Edits to an antibody Fv directed at the hydrogenase maturation factor HoxQ

Target, HoxQ from Rhodovulum sp. P5 (possibly a single domain of the protein): MVLSLLAELARHLDHLALTGEPAAIDLRSLPITPQGRERLEATLGRGEVTATIQSGGRSEVAETAYPGLWWVRHLGAGDRLLTERLEIATVPEALAAAPADIAAASARLAATLNALSEGEETHVTS

Starting antibody Fv: VH: EVQLVQSGAEVKKPGASVKVSCKASGFFFASGYTHWVRQRPGQGLEWIGWIDPSNGKTMFDPKFQGKARITVDASISTAYLELSRLRSDDTAVYYCSRSLLEYWGQGTLVTVSS VL: AVVMTQTPLSLPVTLGQPASISCKSSQSLLDGNDPAILNWFQQRPGQSPKRLIYLVSNRSSGVPDRFSGSGSGTDFTLKISRVEAEDLGVYYCWQGLNDQGTFGQGTKLEIK

The predicted pose of the binder on its target:
Amino acid sequence: MVLSLLAELARHLDHLALTGEPAAIDLRSLPITPQGRERLEATLGRGEVTATIQSGGRSEVAETAYPGLWWVRHLGAGDRLLTERLEIATVPEALAAAPADIAAASARLAATLNALSEGEETHVTS
Amino acid sequence: EVQLVQSGAEVKKPGASVKVSCKASGFFFASGYTHWVRQRPGQGLEWIGWIDPSNGKTMFDPKFQGKARITVDASISTAYLELSRLRSDDTAVYYCSRSLLEYWGQGTLVTVSS
Amino acid sequence: AVVMTQTPLSLPVTLGQPASISCKSSQSLLDGNDPAILNWFQQRPGQSPKRLIYLVSNRSSGVPDRFSGSGSGTDFTLKISRVEAEDLGVYYCWQGLNDQGTFGQGTKLEIK
Repeated sequence: MVLSLLAELARHLDHLALTGEPAAIDLRSLPITPQGRERLEATLGRGEVTATIQSGGRSEVAETAYPGLWWVRHLGAGDRLLTERLEIATVPEALAAAPADIAAASARLAATLNALSEGEETHVTS
Repeated sequence: EVQLVQSGAEVKKPGASVKVSCKASGFFFASGYTHWVRQRPGQGLEWIGWIDPSNGKTMFDPKFQGKARITVDASISTAYLELSRLRSDDTAVYYCSRSLLEYWGQGTLVTVSS
Repeated sequence: AVVMTQTPLSLPVTLGQPASISCKSSQSLLDGNDPAILNWFQQRPGQSPKRLIYLVSNRSSGVPDRFSGSGSGTDFTLKISRVEAEDLGVYYCWQGLNDQGTFGQGTKLEIK
């Protein structure tokens, strides 16, 4: 299992390098043993980048020793592991803002700007 | 980085119990085994067992079954080793370790003497 | 349970010379096509063990390339191509087959 999974990761990383196309592997859906997961983790190593995302729960993102290959974990109550995946991407999707969230943020910022401009016009009484 | 910090030294009388803690800081506490290892004075390393924090499952070397108990509190990223019915030959340094024994705690000396 | 037997138990060396430590398991550590869980550790006096080699032959981060591991099945070897003063200490092998673990007895590396 571990060697075949490493081979698949290597293929995805090569594809990312050649085309820019990302991929992901959900470890919780695979019949990987706990020992197999430890073997995989030991082989992939650690890189320089980590991130924690607080959004209704806690997500942890860590770069492996292979640029473009990322651990992504989602934690529930009591920091119990809910999901665990490997993302093959320049920047993992877990760190990307969703388009809907960006659109909502644009609208909120426009409203804030309008409120500040109305306050300024009120002071100036034009 | 992963860092493993263990509780301080303990002095116990024979027949007592002891509980040693190992607090992990780092990305993957919930997804990897925490191992416990014993080293008696002047002797080599002895593997005790592990716990999987994701489900609480444990595995032990047969020598330690019934003697050792391993538990976890995932909310504070801490594993525990509990030893019961202590004898003088349980005097040792106890280490925790993670990631196929890549990371090690500083060790906890447990001294059992009358 | 798997028994790990290290030889020699004491290894006096001359600085700059090679050293070799053997670890033999009582049963095969083959695990299908996956790398065997066979690790090597160094322990200096008063310190926690430090992992040198994992999965038979892979060096841990920060470990000098003068350390190498090899072997298969029941026979495994740690080699130091050129011993340096900081290499003194006790070396252990460890196996993890079937979610269990066993250390070898240790090999003390010391200067002649």

Antibody residues carry the prefix H: (heavy) or L: (light) and are numbered sequentially along each chain, while target residues have no prefix. All structures and binding effects described here were computed, and however reasonable they appear, none was measured.

The site centred on a helix of the target that presented Pro34, Gln35, Arg37, Glu38, Arg39 and Ala42. In the starting model the light chain addressed Gln35, Arg39 and the amino terminus, with L:Asp31 and L:Asp34 both forming salt bridges to Arg39. H:Tyr33 and H:Leu100 lay against Glu38, and CDR-H1 extended over the neighbouring strands around Glu60, Trp71 and Arg73. Each step was made on, and compared with, the best design up to that point, called the reference.

Step 1 changed H:Gly26 to Asn and L:Asn98 to Asp. The glycine, in CDR-H1, had no stable contact, and the asparagine, in CDR-L3, only grazed Gln35. Computed binding was essentially unchanged, and neither edit was kept. H:Asn26 and L:Asp98 made backbone hydrogen bonds to Arg46 and Gln35, respectively, while H:Phe27 left Glu60, Val61 and Ala62 and H:Phe28 took up Glu60. These gains and losses may have cancelled.

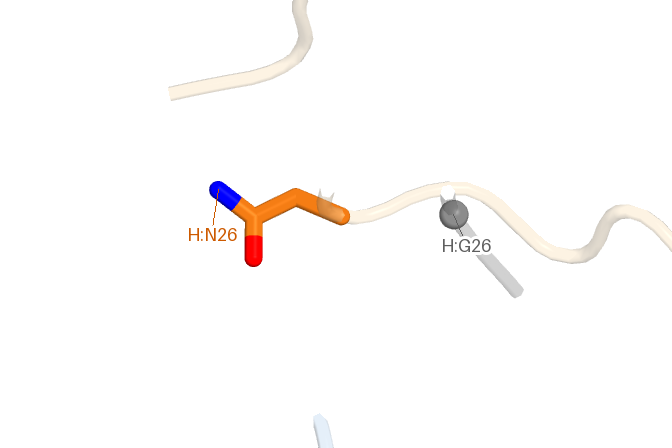
H:Gly26 to Asn, with no target residue near enough to draw; in all close-ups the old side chain is gray, the new one orange and target residues blue. Only one of the repeated predictions is pictured each time, with dashes for its possible hydrogen bonds; some don't hold up in repeat predictions, and the text doesn't count them.

Step 2 changed L:Asp99 to Gly, removing a CDR-L3 side chain that had rested on Gln35. The edit was predicted to improve binding, and this design became the reference. The glycine made only faint contact with Gln35. H:Phe27 and H:Phe28 rearranged as in step 1, where no benefit had followed, so the contacts did not explain the gain. Possibly the loop settled more easily with a flexible residue and no charged group to desolvate.

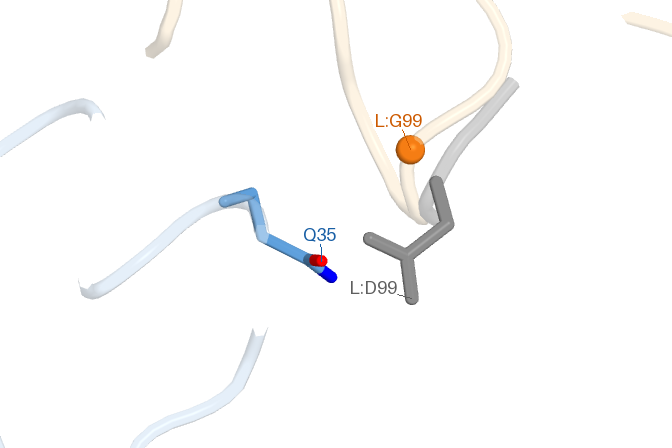
L:Asp99 to Gly, shown with target Gln35.

Step 3 changed H:Ser54 to Asp in CDR-H2, where the serine had touched Leu81. Computed binding went down, and the serine stayed. The aspartate formed a salt bridge with Arg28 but no longer packed against Leu81. In this setting an ion pair, probably exposed to water, seemed a poor exchange for that contact.

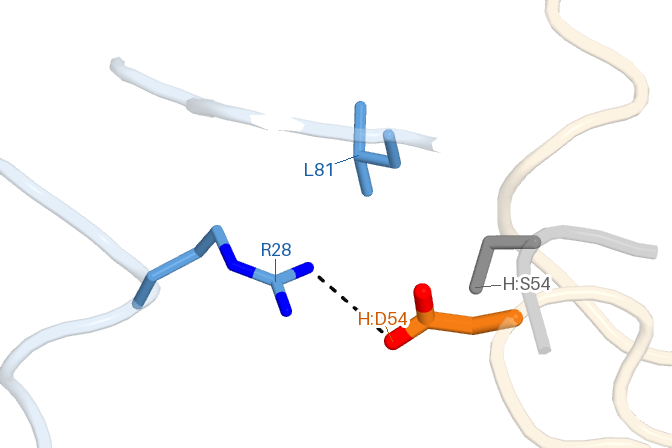
H:Ser54 to Asp, shown with target Arg28 and Leu81.

Step 4 changed H:Gly26 to Glu and H:Ser54 to Phe. In the reference the glycine brushed Arg46 and the serine lay on Leu81. The variant scored about level with the reference and was not retained. H:Glu26 paired with Arg46, H:Phe54 kept the Leu81 contact, and H:Tyr33 and L:Pro35 gained packing on Arg37 and Arg39, respectively. Together with step 1, this suggested that polar contacts to the loop residue Arg46 were worth little.

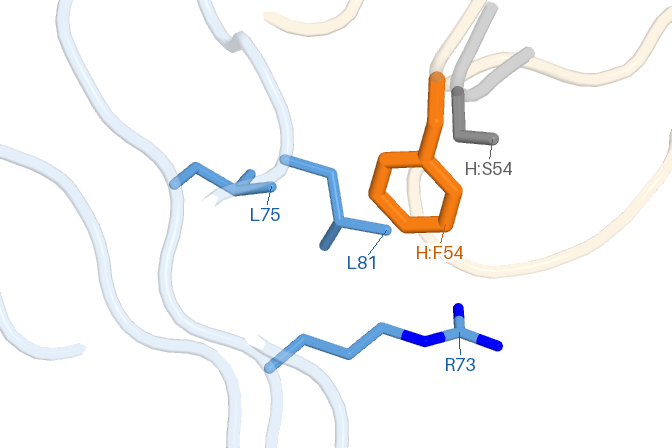
H:Ser54 to Phe, shown with target Arg73, Leu75 and Leu81.

Step 5 changed L:Asn98 to Ile and L:Gly99 to Lys, both at positions that had been in light contact with Gln35. The pair was predicted to be harmful and was dropped. Neither new side chain held a contact with the target, and the hydrogen bond from H:His35 to Glu38 disappeared. The larger residues may have disturbed the seating of the helix between the two chains, although their effects could not be separated.

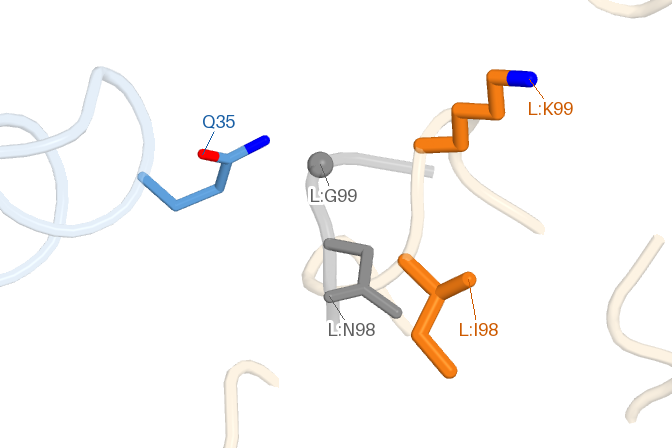
L:Asn98 to Ile and L:Gly99 to Lys, shown with target Gln35.

Step 6 changed H:Ser54 to Val and L:Asp31 to Glu. The serine had packed on Leu81, and the CDR-L1 aspartate had both packed and paired with Arg39. This variant scored below the reference, which was left in place. The new residues preserved all of these contacts, leaving no evident cause. The longer acid or the branched valine may have fitted with some strain.

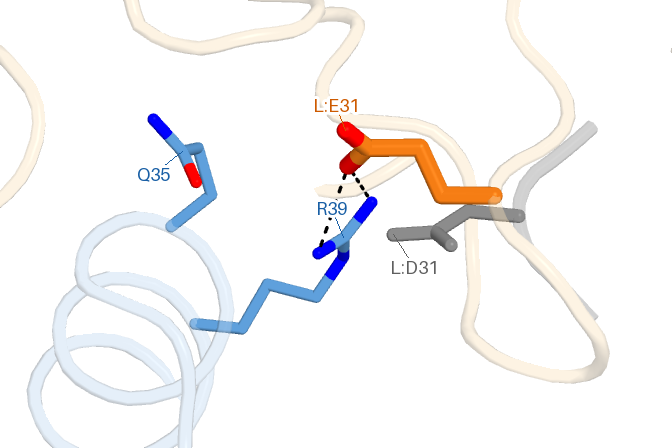
L:Asp31 to Glu, shown with target Gln35 and Arg39.

Step 7 changed H:Tyr33 to Asp, H:Trp50 to Asp, L:Asp34 to Trp and L:Asn98 to Gln. Both aromatic residues had covered Pro34, and the tyrosine also Glu38. L:Asp34 had hydrogen-bonded to the backbone of Met1, Val2 and Leu3 and lain against Arg39, whereas L:Asn98 had just reached Gln35. The set was predicted to impair binding severely and was discarded. The complex could no longer be modelled reliably. Aromatic rings stack well on proline, and a carboxylate suits the free backbone amides at the start of a helix, so losing both arrangements was a likely cause, though no single edit was isolated.

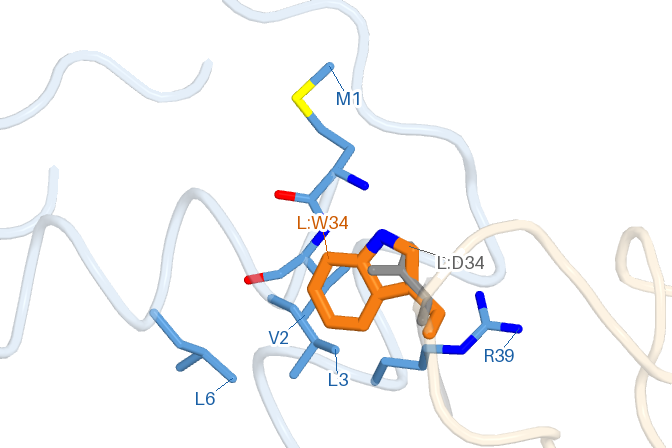
L:Asp34 to Trp, with the variant superposed on the earlier pose, shown with target Met1, Val2, Leu3, Leu6 and Arg39.

Step 8 changed H:Ala30 to Asp, at a CDR-H1 position with no persistent contact. Computed binding fell, so the alanine was retained. The aspartate came marginally within reach of Glu41 and Arg73. H:Phe28 gained packing on Thr50, and H:Phe29 on Ala62 and Trp71, but packing of H:Val2 on Arg46, H:Ser31 on Arg73 and H:Ser54 on Leu81 was lost. An acid placed near Glu41 may have pushed the loop into a less favourable position.

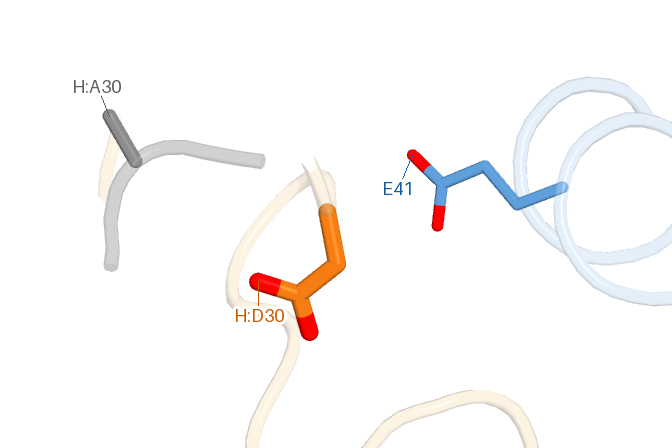
H:Ala30 to Asp, with the earlier binder superposed on the new pose, shown with target Glu41.

Step 9 changed H:Leu100 to Tyr. This CDR-H3 leucine had sat against Glu38 and Ala42 on the central helix. The variant scored far below the reference and was rejected. No trustworthy pose was obtained. Because the edit stood alone, it showed the position to be highly sensitive, most likely because the space beside the helix could not hold a long, rigid ring.

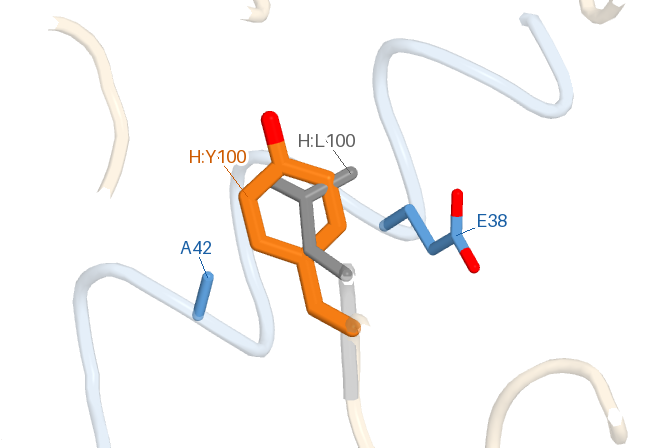
H:Leu100 to Tyr, shown with target Glu38 and Ala42.

Step 10 changed H:Phe28 to Trp, H:Ser54 to Ala, H:Leu100 to Ser and L:Gly99 to Glu. The old residues had contacted, in that order, the strand from Glu60 to Ala62, Leu81, Glu38 with Ala42, and (weakly) Gln35. Computed binding went down sharply, and none of the edits was carried forward. The model gave no dependable placement of the antibody. Serine may have left the space of H:Leu100 underfilled, and the glutamate restored an acid whose removal had helped in step 2, but the other edits could also have contributed.

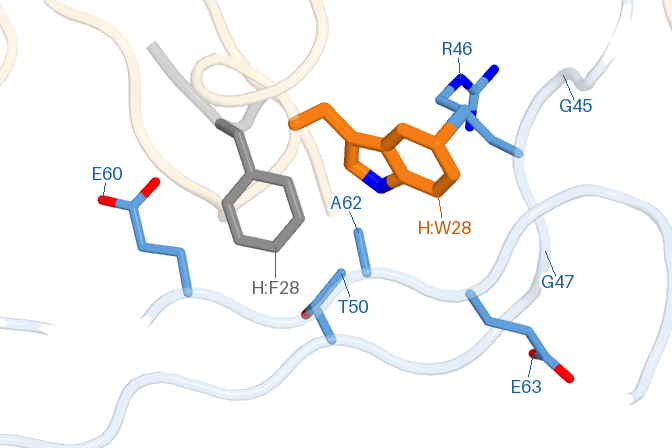
H:Phe28 to Trp, shown with nearby target residues including Arg46, Thr50, Glu60 and Ala62.

Step 11 changed H:Ser31 to Glu and L:Gly96 to Tyr. The serine had made a backbone hydrogen bond to Arg37 and packed on Arg73, and the CDR-L3 glycine had skimmed Gln35. The combination was predicted to be helpful and became the new reference. L:Tyr96 packed on Gln35 and Glu38 and hydrogen-bonded to the latter, while L:Asp31 and the backbone of L:Gly99 gained hydrogen bonds to Gln35. H:Glu31 kept only a slight contact with Arg73, and some packing on Arg39, Ala42 and Arg46 was lost. The contacts pointed to the tyrosine filling vacant space against the helix, although it was not tested alone.

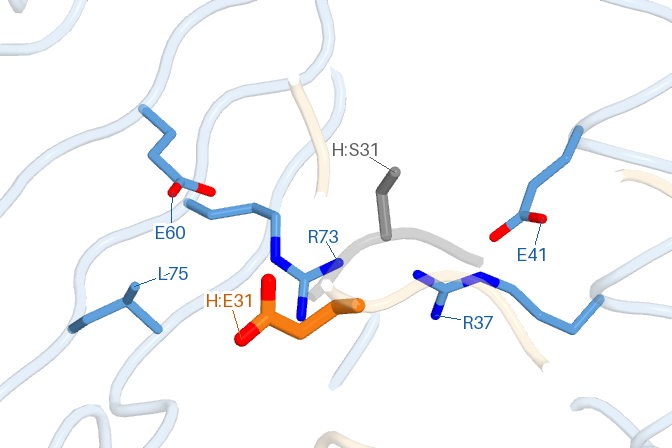
H:Ser31 to Glu, shown with target Arg37, Glu41, Glu60, Arg73 and Leu75.

Step 12 changed H:Glu102 to Ala, at a CDR-H3 position that had no lasting contact with the target. The edit was predicted to be harmless but offered no advantage, and the reference stood. The alanine likewise touched nothing, although H:Leu100 regained Ala42. This side chain appeared to contribute little to the interface.

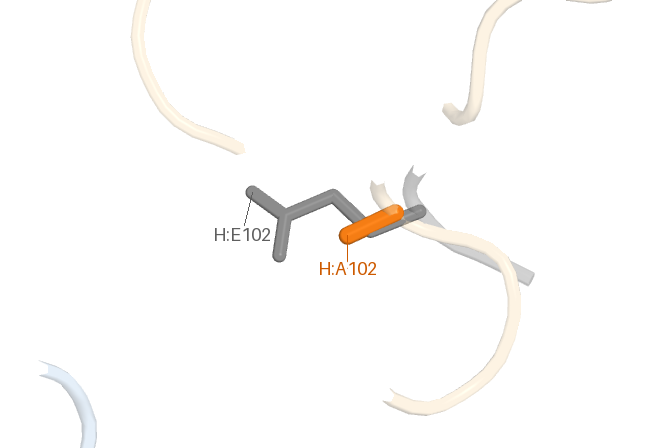
H:Glu102 to Ala, with no target residue near enough to draw.

Step 13 changed H:Glu31 to Ser, H:Gly32 to Pro, H:Pro53 to Glu and H:Ser54 to Asp. The glutamate had grazed Arg73 and the serine had packed on Leu81, while the other two had no regular partner. Computed binding went up, and the design was adopted as the reference. The restored H:Ser31 hydrogen-bonded to Glu38 and, through the backbone, to Glu41, and H:Pro32 packed on Arg37. H:Ala30 engaged Arg37 and Glu41, and H:Phe27 reached Thr50. H:Glu53 made no stable contact, and L:Tyr96 lost its hydrogen bond to Glu38. Unlike in step 3, H:Asp54 paired with Arg73 and kept Leu81, despite the like charge of Glu84 nearby. Proline may have fixed CDR-H1 in a shape suited to the helix, and the resulting pose may have given the aspartate a better partner, but the gain belonged to the set as a whole.

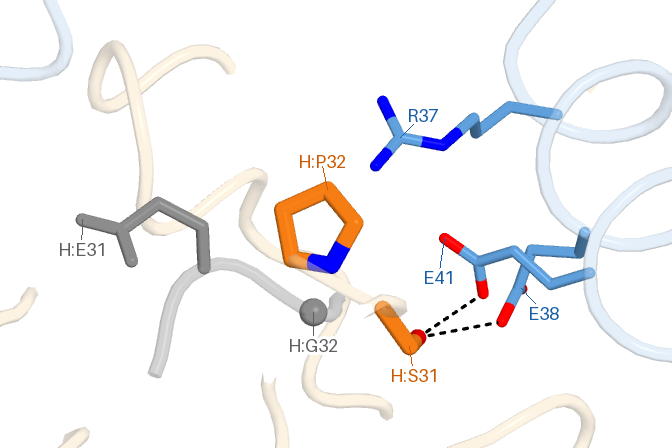
H:Glu31 to Ser and H:Gly32 to Pro, with the earlier binder superposed on the new pose, shown with target Arg37, Glu38 and Glu41.

Step 14 changed H:Phe29 to Ser, H:Asp54 to Tyr, L:Asn33 to His and L:Tyr54 to Asp. H:Phe29 and L:Asn33 had lightly touched Arg73 and Leu3, respectively. H:Asp54 had paired with Arg73 beside Leu81, and the framework residue L:Tyr54 had packed on Ala42. These edits were predicted to impair binding greatly and were not kept. H:Tyr54 hydrogen-bonded to Arg73 and packed on it, Leu75 and Leu81. H:Ser29 and H:Ala30 made backbone hydrogen bonds to Arg73, H:Glu102 and H:Tyr103 reached Arg46, and L:His33 still only brushed Leu3. However, the Arg73 salt bridge was gone, L:Asp54 scarcely reached Ala42, and L:Pro35 no longer packed on Arg39. The new peripheral contacts apparently could not offset these losses.

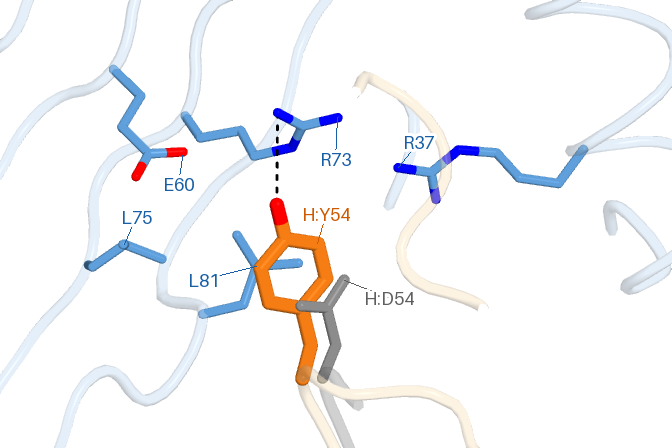
H:Asp54 to Tyr, shown with target Arg37, Glu60, Arg73, Leu75 and Leu81.

The best design was that of step 13, which scored far above the start and had a confidently predicted interface. Its net edits were H:Gly32 to Pro, H:Pro53 to Glu, H:Ser54 to Asp, L:Gly96 to Tyr and L:Asp99 to Gly.

Final antibody Fv: VH: EVQLVQSGAEVKKPGASVKVSCKASGFFFASPYTHWVRQRPGQGLEWIGWIDEDNGKTMFDPKFQGKARITVDASISTAYLELSRLRSDDTAVYYCSRSLLEYWGQGTLVTVSS VL: AVVMTQTPLSLPVTLGQPASISCKSSQSLLDGNDPAILNWFQQRPGQSPKRLIYLVSNRSSGVPDRFSGSGSGTDFTLKISRVEAEDLGVYYCWQYLNGQGTFGQGTKLEIK

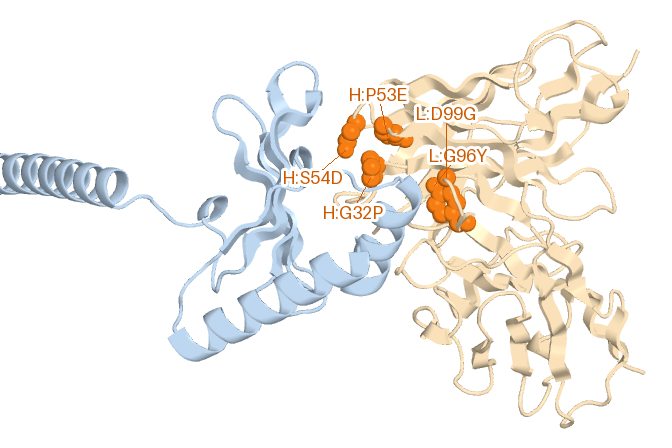
The whole final complex, with the target in pale blue, the antibody in pale orange and side chains that differ from the start as orange spheres.

Overall, the predictions favoured a close fit to the helix from Pro34 to Ala42. That fit used aromatic rings at H:Tyr33 and H:Trp50 over Pro34, at L:Tyr96 against Gln35 and Glu38, and at L:Tyr54 on Ala42, with a medium aliphatic residue, H:Leu100, beside Glu38. The short acids L:Asp31 and L:Asp34 served Arg39, the latter also binding the amino-terminal backbone, and the polar H:Ser31 and H:His35 hydrogen-bonded to Glu38. Compact residues suited H:Ala30 and H:Pro32 near Arg37 and Glu41, and glycine was preferred at L:99. An acid at H:54 was favoured only alongside the other step 13 edits, where it reached Arg73. The predictions argued against tyrosine at H:100 and aspartate at H:30 and, on the weaker evidence of combined edits, against charged residues at L:99 and acids in place of the aromatic rings. Added contacts with Arg46 brought no computed benefit in any design that gained them.